# Side-chain swaps in a minibinder against a HigA antitoxin

The target is a HigA family addiction module antitoxin from the Rhizobium/Agrobacterium group: MRHVSPLDGPTAEPSGPGSALADLLKKINVSQEDFADAIQTSRFTVNQIVNGKRKVTTAMALKIAKSTNTSAAFWLNLQRDVDAYEAHLRIAEELEAVRVVRKATPPELLVVHLD

The starting design is a 73-residue minibinder: PPRPTKRELEELAIFLAQFPKNAGTQSGAYYLAFIREHGLTREQLRRVIRSGGVTDEAEIERKLDAIERALAQ

Here is the predicted structure of the unmutated complex.
């Protein structure tokens, strides 16, 4: 049996946008049903998102962001954290075979300054 | 740097409500850098965490300790 090294990044599943949304709705005392009405979707869809059974798409992130006075990027970045974790688990062995084609440039060779 | 906007602080509050479970993510790295860049103090972070709905003082102090440990790396 081949052992697969742990991936860089988190060792536990990230909480993701669903649990963040659940916490926010609880804080502001908005039910999943009322929130679903506010963003013009079904309560079933909101429940799936909150429970991590449905991903937050770009369209959904825009609706959530507008309704909560947050940025769509905030929700998409939380979804990205989950997607990266899941992808790393799925392709861990495949990643070990990926070749490095650009090595890090040593600091003494860097000539680009941003100031 | 410019002062954090109200929206940015509200997003930080939402994020920190889940901390440290989300510490080892790209978002975690982003918000740790955000805290460093703006020089947010422990007292400012306490206020942000409370504004996110965390009311248990022991939980708030544990989160602050975890944030400080992560910033020290």
């Amino acid at each position: 049996m081949r052992h697969v090294s742990p991936l860089d990044g988190p060792t536990a599943e990230p909480s993701g946008p669903g649990s963040a949304l659940a916490d926010l709705l609880k804080k502001i005392n908005v039910s999943q049903e009322d929130f679903a009405d506010a963003i013009q979707t079904s309560r079933f869809t909101v429940n799936q998102i909150v429970n991590g059974k449905r991903k937050v798409t770009t369209a959904m992130a825009l609706k959530i962001a507008k309704s909560t006075n947050t940025s769509a990027a905030f929700w998409l970045n939380l979804q990205r954290d989950v997607d990266a974790y899941e992808a790393h688990l799925r392709i861990a062995e495949e990643l070990e075979a990926v070749r490095v084609v650009r090595k890090a440039t040593p600091p003494e060779l860097l000539v680009v300054h941003l100031d | 740097p410019p002062r954090p906007t109200k929206r940015e602080l509200e997003e930080l509050a939402i994020f920190l409500a889940q901390f440290p479970k989300n510490a080892g993510t790209q978002s975690g790295a982003y918000y740790l850098a955000f805290i460093r860049e703006h020089g947010l103090t422990r007292e400012q972070l306490r206020r942000v965490i409370r504004s996110g709905g965390v009311t248990d003082e022991a939980e708030i102090e544990r989160k602050l300790d975890a944030i400080e440990r992560a910033l020290a790396q």

The site on the target combines a helical stretch carrying S19, A20, D23, L24 and K27, another carrying F74, N77, L78, R80 and D81, and loop residues E13 to S15 and N69 to S71. The binder meets it mainly with its first two helices and the loop between them. All structures and outcomes here are computed, so they describe predicted binding and nothing has been measured.

Each variant is built on the best design so far and compared with it. Swaps always refer to the binder.

1. R7D scores below the starting design. In the binder's first helix, R7 hydrogen-bonds to target N69 and rests against T70. Aspartate makes no lasting contact with the target, and the binder shifts position. The much shorter side chain probably cannot span the gap.

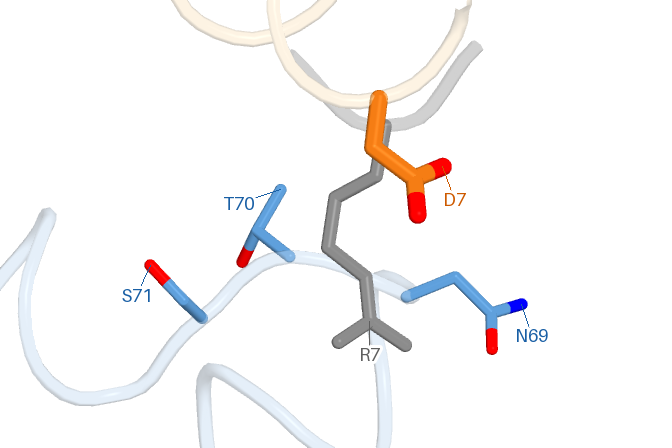
R7D beside target N69, T70 and S71, with the old side chain gray, the new one orange and target residues blue. Only one of the repeated predictions is pictured each time, with dashes for its possible hydrogen bonds; a bond that most other predictions lack is treated as absent in the text.

2. With R7S, predicted binding is reduced. Serine only grazes target N69, giving up arginine's hydrogen bond and its contact with T70. Since serine is neutral, the negative charge of aspartate is unlikely to be the whole problem at this position.

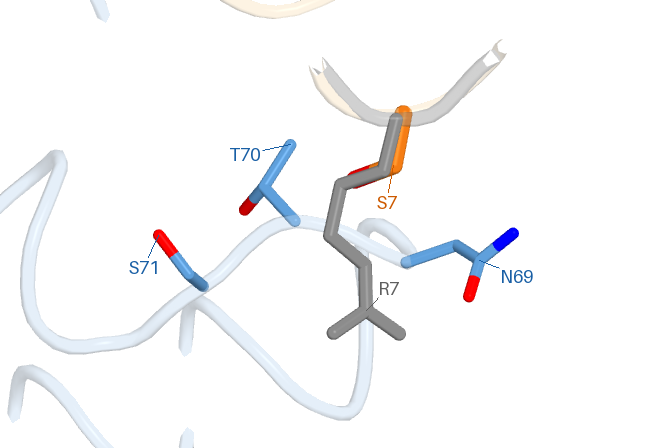
R7S with target N69, T70 and S71.

3. E11A+Y31F scores far below the starting design, and the binder can no longer be placed reliably. E11, in the first helix, had lain against target T70 and F74 while hydrogen-bonding to the side chain and backbone of S71. Y31, in the second, also touched F74. Alanine removes the carboxylate and phenylalanine the hydroxyl, but their effects cannot be separated here.

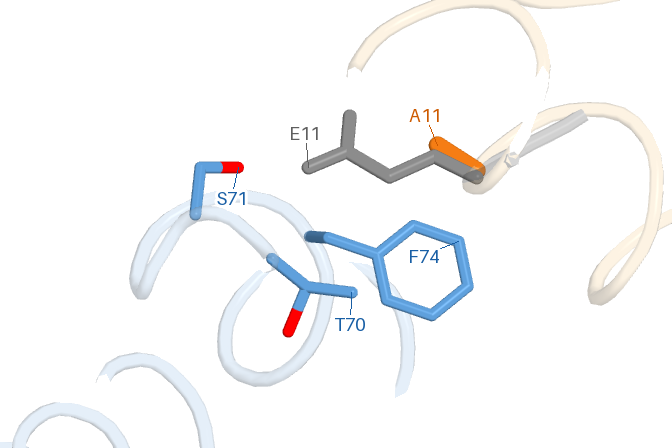
E11A laid onto the earlier design's pose, with target T70, S71 and F74.

4. I14M leaves predicted binding essentially unchanged. I14 sits in the first helix against the hydrophobic pair L24 and F74 of the target. Methionine keeps F74 and trades L24 for T70 and W75. Elsewhere, binder Q18 loses its hydrogen bond to target S19, and binder Y31 leaves F74. Gains and losses may cancel, and isoleucine stays.

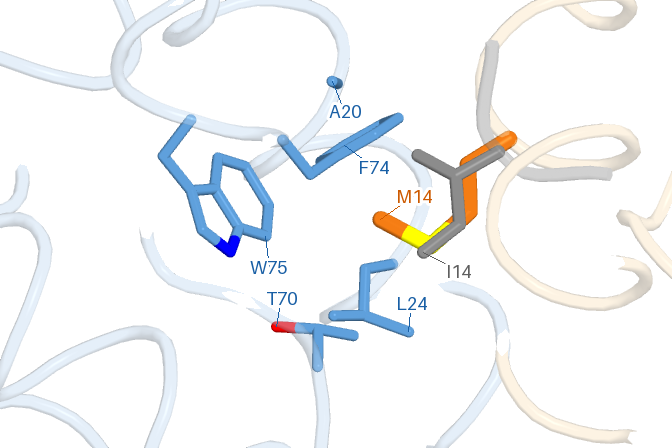
I14M among target A20, L24, T70, F74 and W75.

5. The modelled interface deteriorates sharply with S27H, leaving no dependable binding position. Binder S27, in the second helix, hydrogen-bonds to the backbone of target N77 and uses both its hydroxyl and its own backbone to bond with D81. Such close-range bonding suits a small residue, and a histidine ring is probably too bulky.

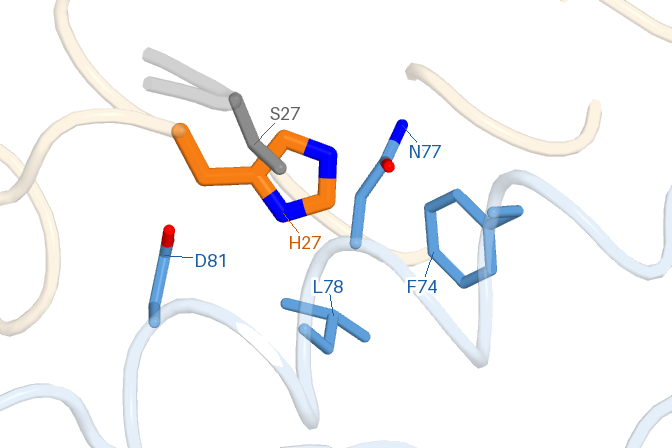
S27H with target F74, N77, L78 and D81.

6. I14N scores far below the starting design, and its placement on the target is uncertain. Asparagine is close to isoleucine in size, but it would bring a polar amide to the spot between target L24 and F74. Burying that group without hydrogen-bond partners is a likely cost.

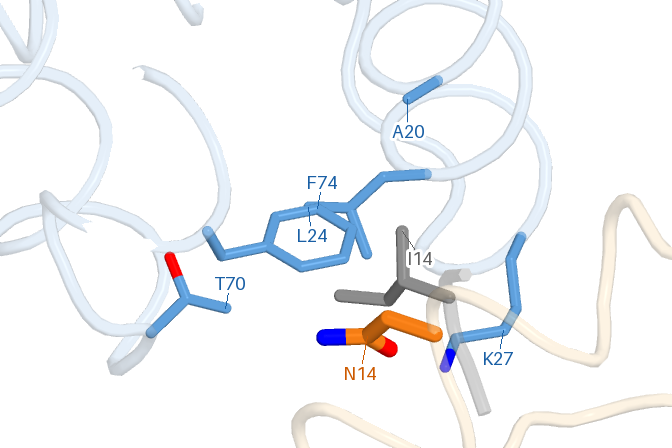
I14N with target A20, L24, K27, T70 and F74.

7. Q26R makes no appreciable difference to predicted binding. Q26, early in the second helix, hydrogen-bonds to target D81 through its backbone. The arginine variant lacks that bond and puts a positive charge near target R80. Both look unfavorable, so the contacts do not explain the tie. Glutamine is kept.

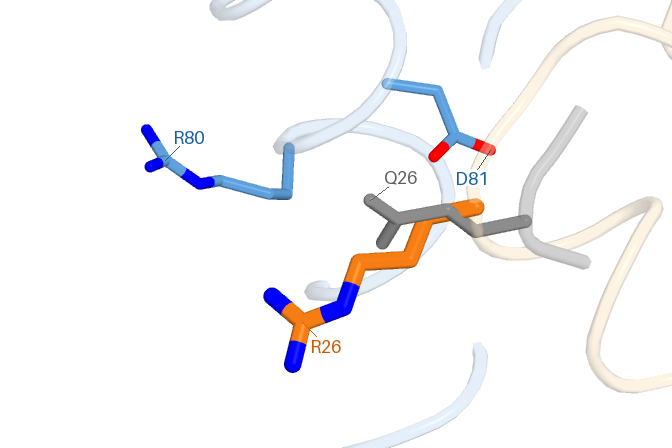
Q26R next to target R80 and D81.

8. Predicted binding is greatly reduced by E11R, with no trustworthy arrangement of the complex. This time position 11 changes alone. Glutamate can accept hydrogen bonds from the hydroxyl and backbone NH of target S71, whereas arginine is a larger, positively charged donor that is presumably unable to take over.

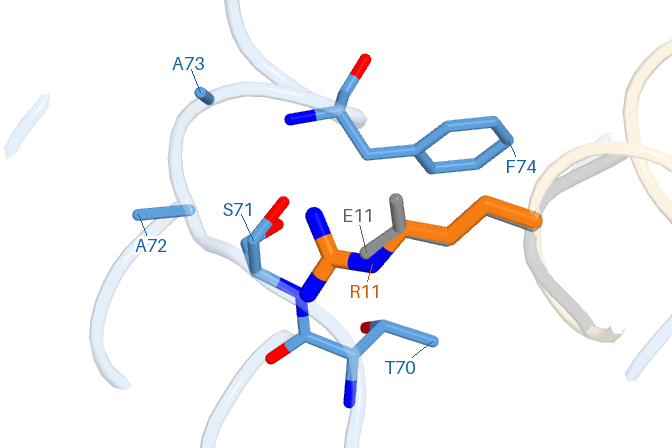
E11R laid onto the earlier design's pose, with target T70, S71, A72, A73 and F74.

9. With I14V, the modelled interface deteriorates markedly. Valine still meets target F74 and now touches A20, but it loses L24, and binder R7 loses its hydrogen bond to target N69. Being hydrophobic is evidently not enough. Methionine also gave up L24, but its length let it find more surface elsewhere, which may explain the difference.

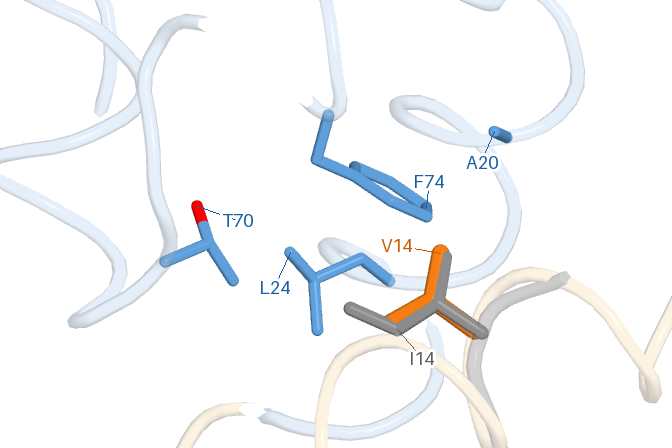
I14V with target A20, L24, T70 and F74.

10. E11G scores far below the starting design and yields no convincing docked position. Glycine has nothing to lay against target T70 and F74 or to bond with S71, and it may also loosen the helix. Both removing and replacing the glutamate are costly, which points to a specific need for it.

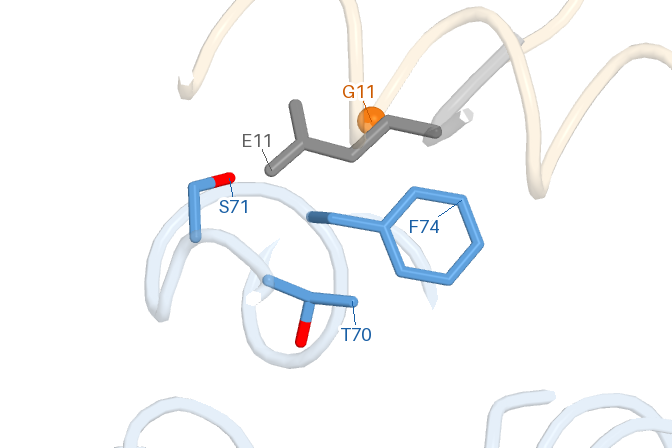
E11G with target T70, S71 and F74.

11. For I14G, predicted binding is heavily reduced, and where the binder sits becomes unclear. Deleting the side chain would leave target L24 and F74 without their hydrophobic partner. Together with the valine result, this suggests that the space needs to be well filled.

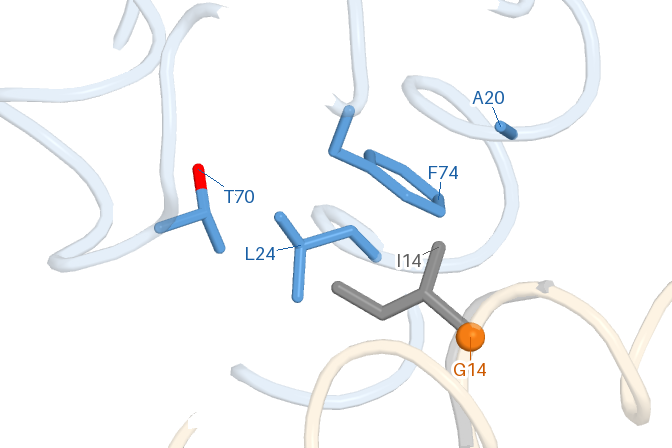
I14G with target A20, L24, T70 and F74.

12. G53Q scores below the starting design. G53 lies in a loop after the third helix and just brushes target K27, while glutamine makes fuller contact with that lysine. The added contact does not account for the decline. One possibility is that the loop needs a backbone shape that glycine adopts more easily.

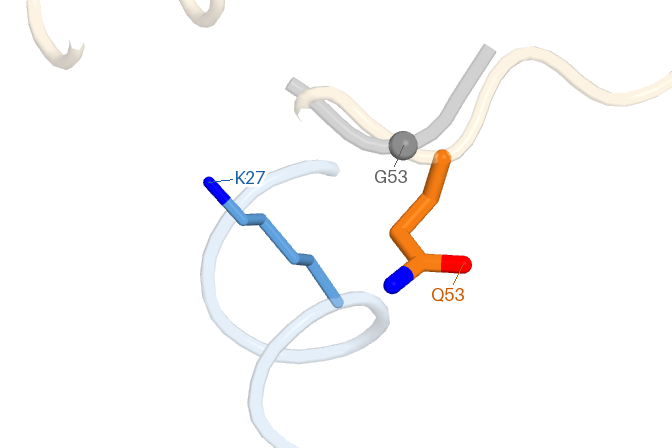
G53Q beside target K27.

13. The modelled interface deteriorates with F15A. The ring of F15, in the first helix, covers target L78, while alanine manages only a glancing contact with F74. Binder N22 gains a hydrogen bond to the backbone of target S15, but this apparently cannot repay the lost hydrophobic contact.

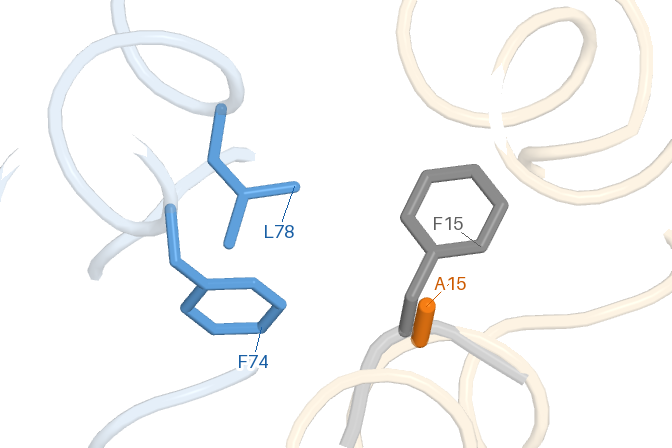
F15A with target F74 and L78.

14. Q18H scores above the starting design and becomes the best design so far. In the first helix, Q18 hydrogen-bonded to target S15, S19 and D23. Histidine keeps the bond to D23 alone and leans against S15. Meanwhile, binder R7 gains a bond to the backbone of target N69, and binder I14 adds contact with target A20. The ring may seat the whole helix better, even with fewer hydrogen bonds of its own.

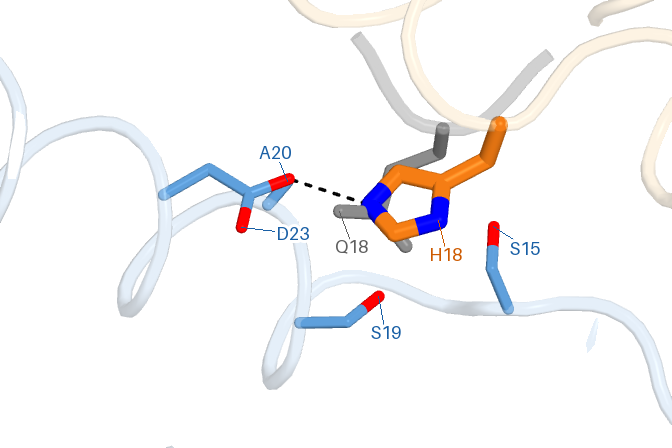
Q18H with target S15, S19, A20 and D23.

15. With Y30Q, predicted binding is improved, and the swap is carried forward alongside Q18H. Y30, in the second helix, had no persistent contact with the target, and glutamine only skims target N77 and R80. A smaller, flexible side chain may suit this polar edge, though such light contacts leave the gain largely unexplained.

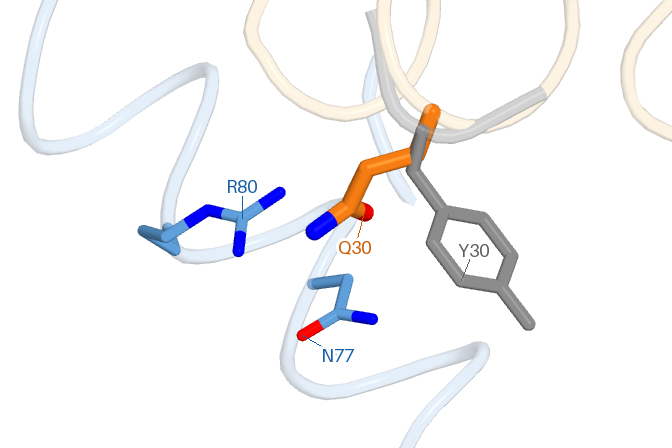
Y30Q near target N77 and R80.

16. R7N+I14P scores far below the best design so far, and no reliable complex emerges. R7 had been engaging target N69 and T70, and I14 target A20, L24 and F74. Asparagine shortens the first side chain, while proline reduces the second and tends to break helices. Either could contribute.

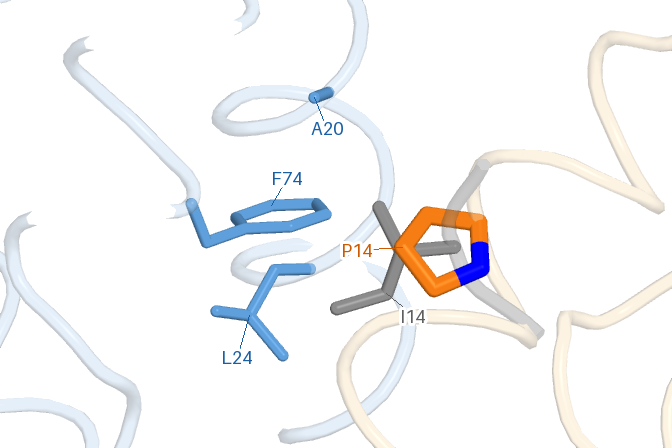
I14P laid onto the earlier design's pose, with target A20, L24 and F74.

17. The modelled interface deteriorates severely with E11A+G24D, leaving the binder's position in doubt. Alanine again removes the carboxylate that bonds to target S71. Aspartate adds charge in the loop before the second helix, where G24 faintly touched target G9. The single swaps at position 11 make E11A a plausible cause, but G24D may share the blame.

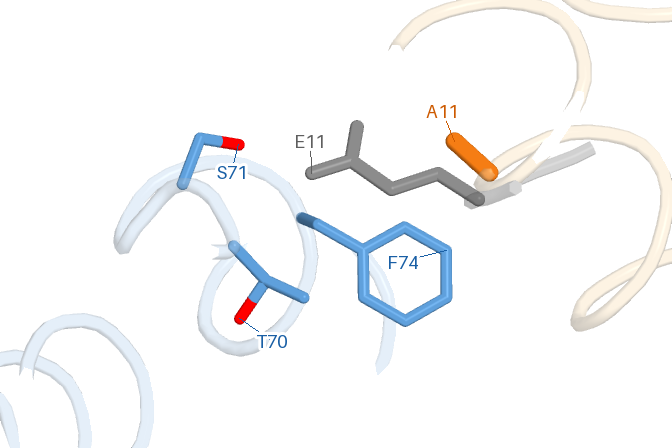
E11A with target T70, S71 and F74.

18. Predicted binding is reduced with R7E+G24A. Glutamate keeps only a slight touch on target N69, losing arginine's hydrogen bonds there and its contact with T70. In the loop, alanine exchanges a marginal contact with target G9 for equally marginal ones with P6 and T11. The losses at position 7 echo earlier variants, although neither swap is tested alone.

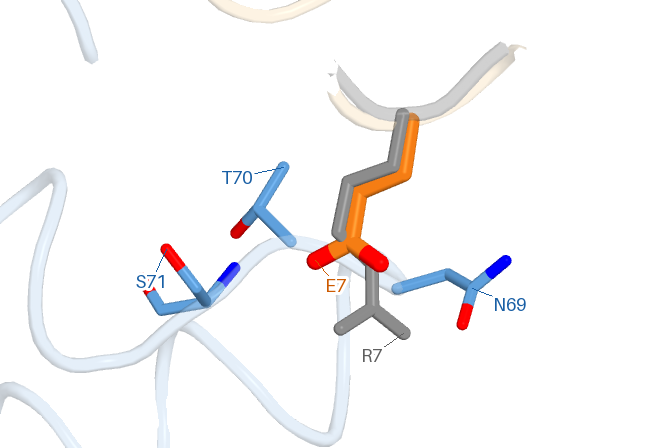
R7E with target N69, T70 and S71.

19. K6E+R7Q scores above the best design so far, and both swaps are kept. K6, in the first helix, had no stable target contact, and glutamate there lightly touches target N69. Q7 gives up arginine's hydrogen bonds to N69 but lies along target T70 and S71. Binder E10 also gains a salt bridge to target K27. The credit belongs to the pair, but the result suggests that the N69 bonds are dispensable when other contacts replace them.

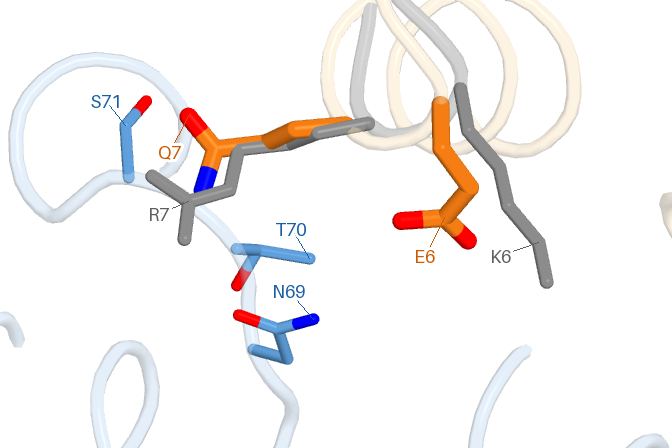
K6E+R7Q with target N69, T70 and S71.

The best design overall carries K6E+R7Q+Q18H+Y30Q. It scores far above the start, and its interface is predicted with confidence: PPRPTEQELEELAIFLAHFPKNAGTQSGAQYLAFIREHGLTREQLRRVIRSGGVTDEAEIERKLDAIERALAQ

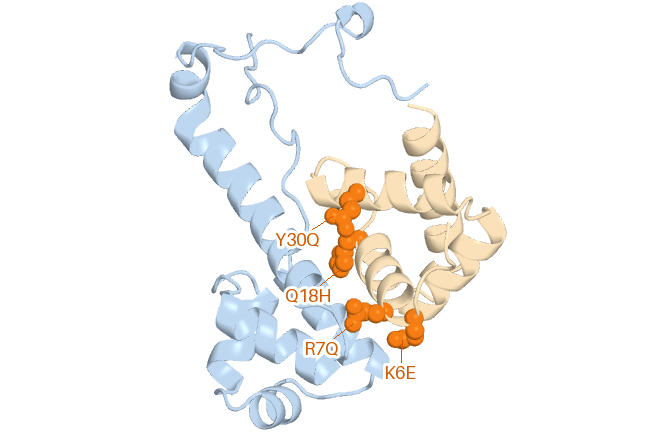
The final complex, with the target pale blue, the binder pale orange and side chains that differ from the start as orange spheres.

The predictions favor a binder that covers the target's hydrophobic patch and matches the polar groups around it. Position 14 needs a large nonpolar side chain against target F74, with isoleucine and methionine about equal. F15 covers target L78, and Y31 adds to the contact with F74. Glutamate is favored at 11 for bonding to target S71, and a small serine at 27 for bonding to target D81, helped by binder T25.

Around that core, the predictions favor histidine at 18 facing target D23, and glutamine over tyrosine at 30. At 7, arginine and glutamine both keep contact with target T70, the latter tested only together with E6, in a design where binder E10 pairs with target K27.

The changes they advise against are replacing E11, putting a small or polar residue at 14, trimming F15 to alanine, crowding position 27 with a ring, losing the T70 contact at 7, and exchanging the loop glycine at 53 for glutamine.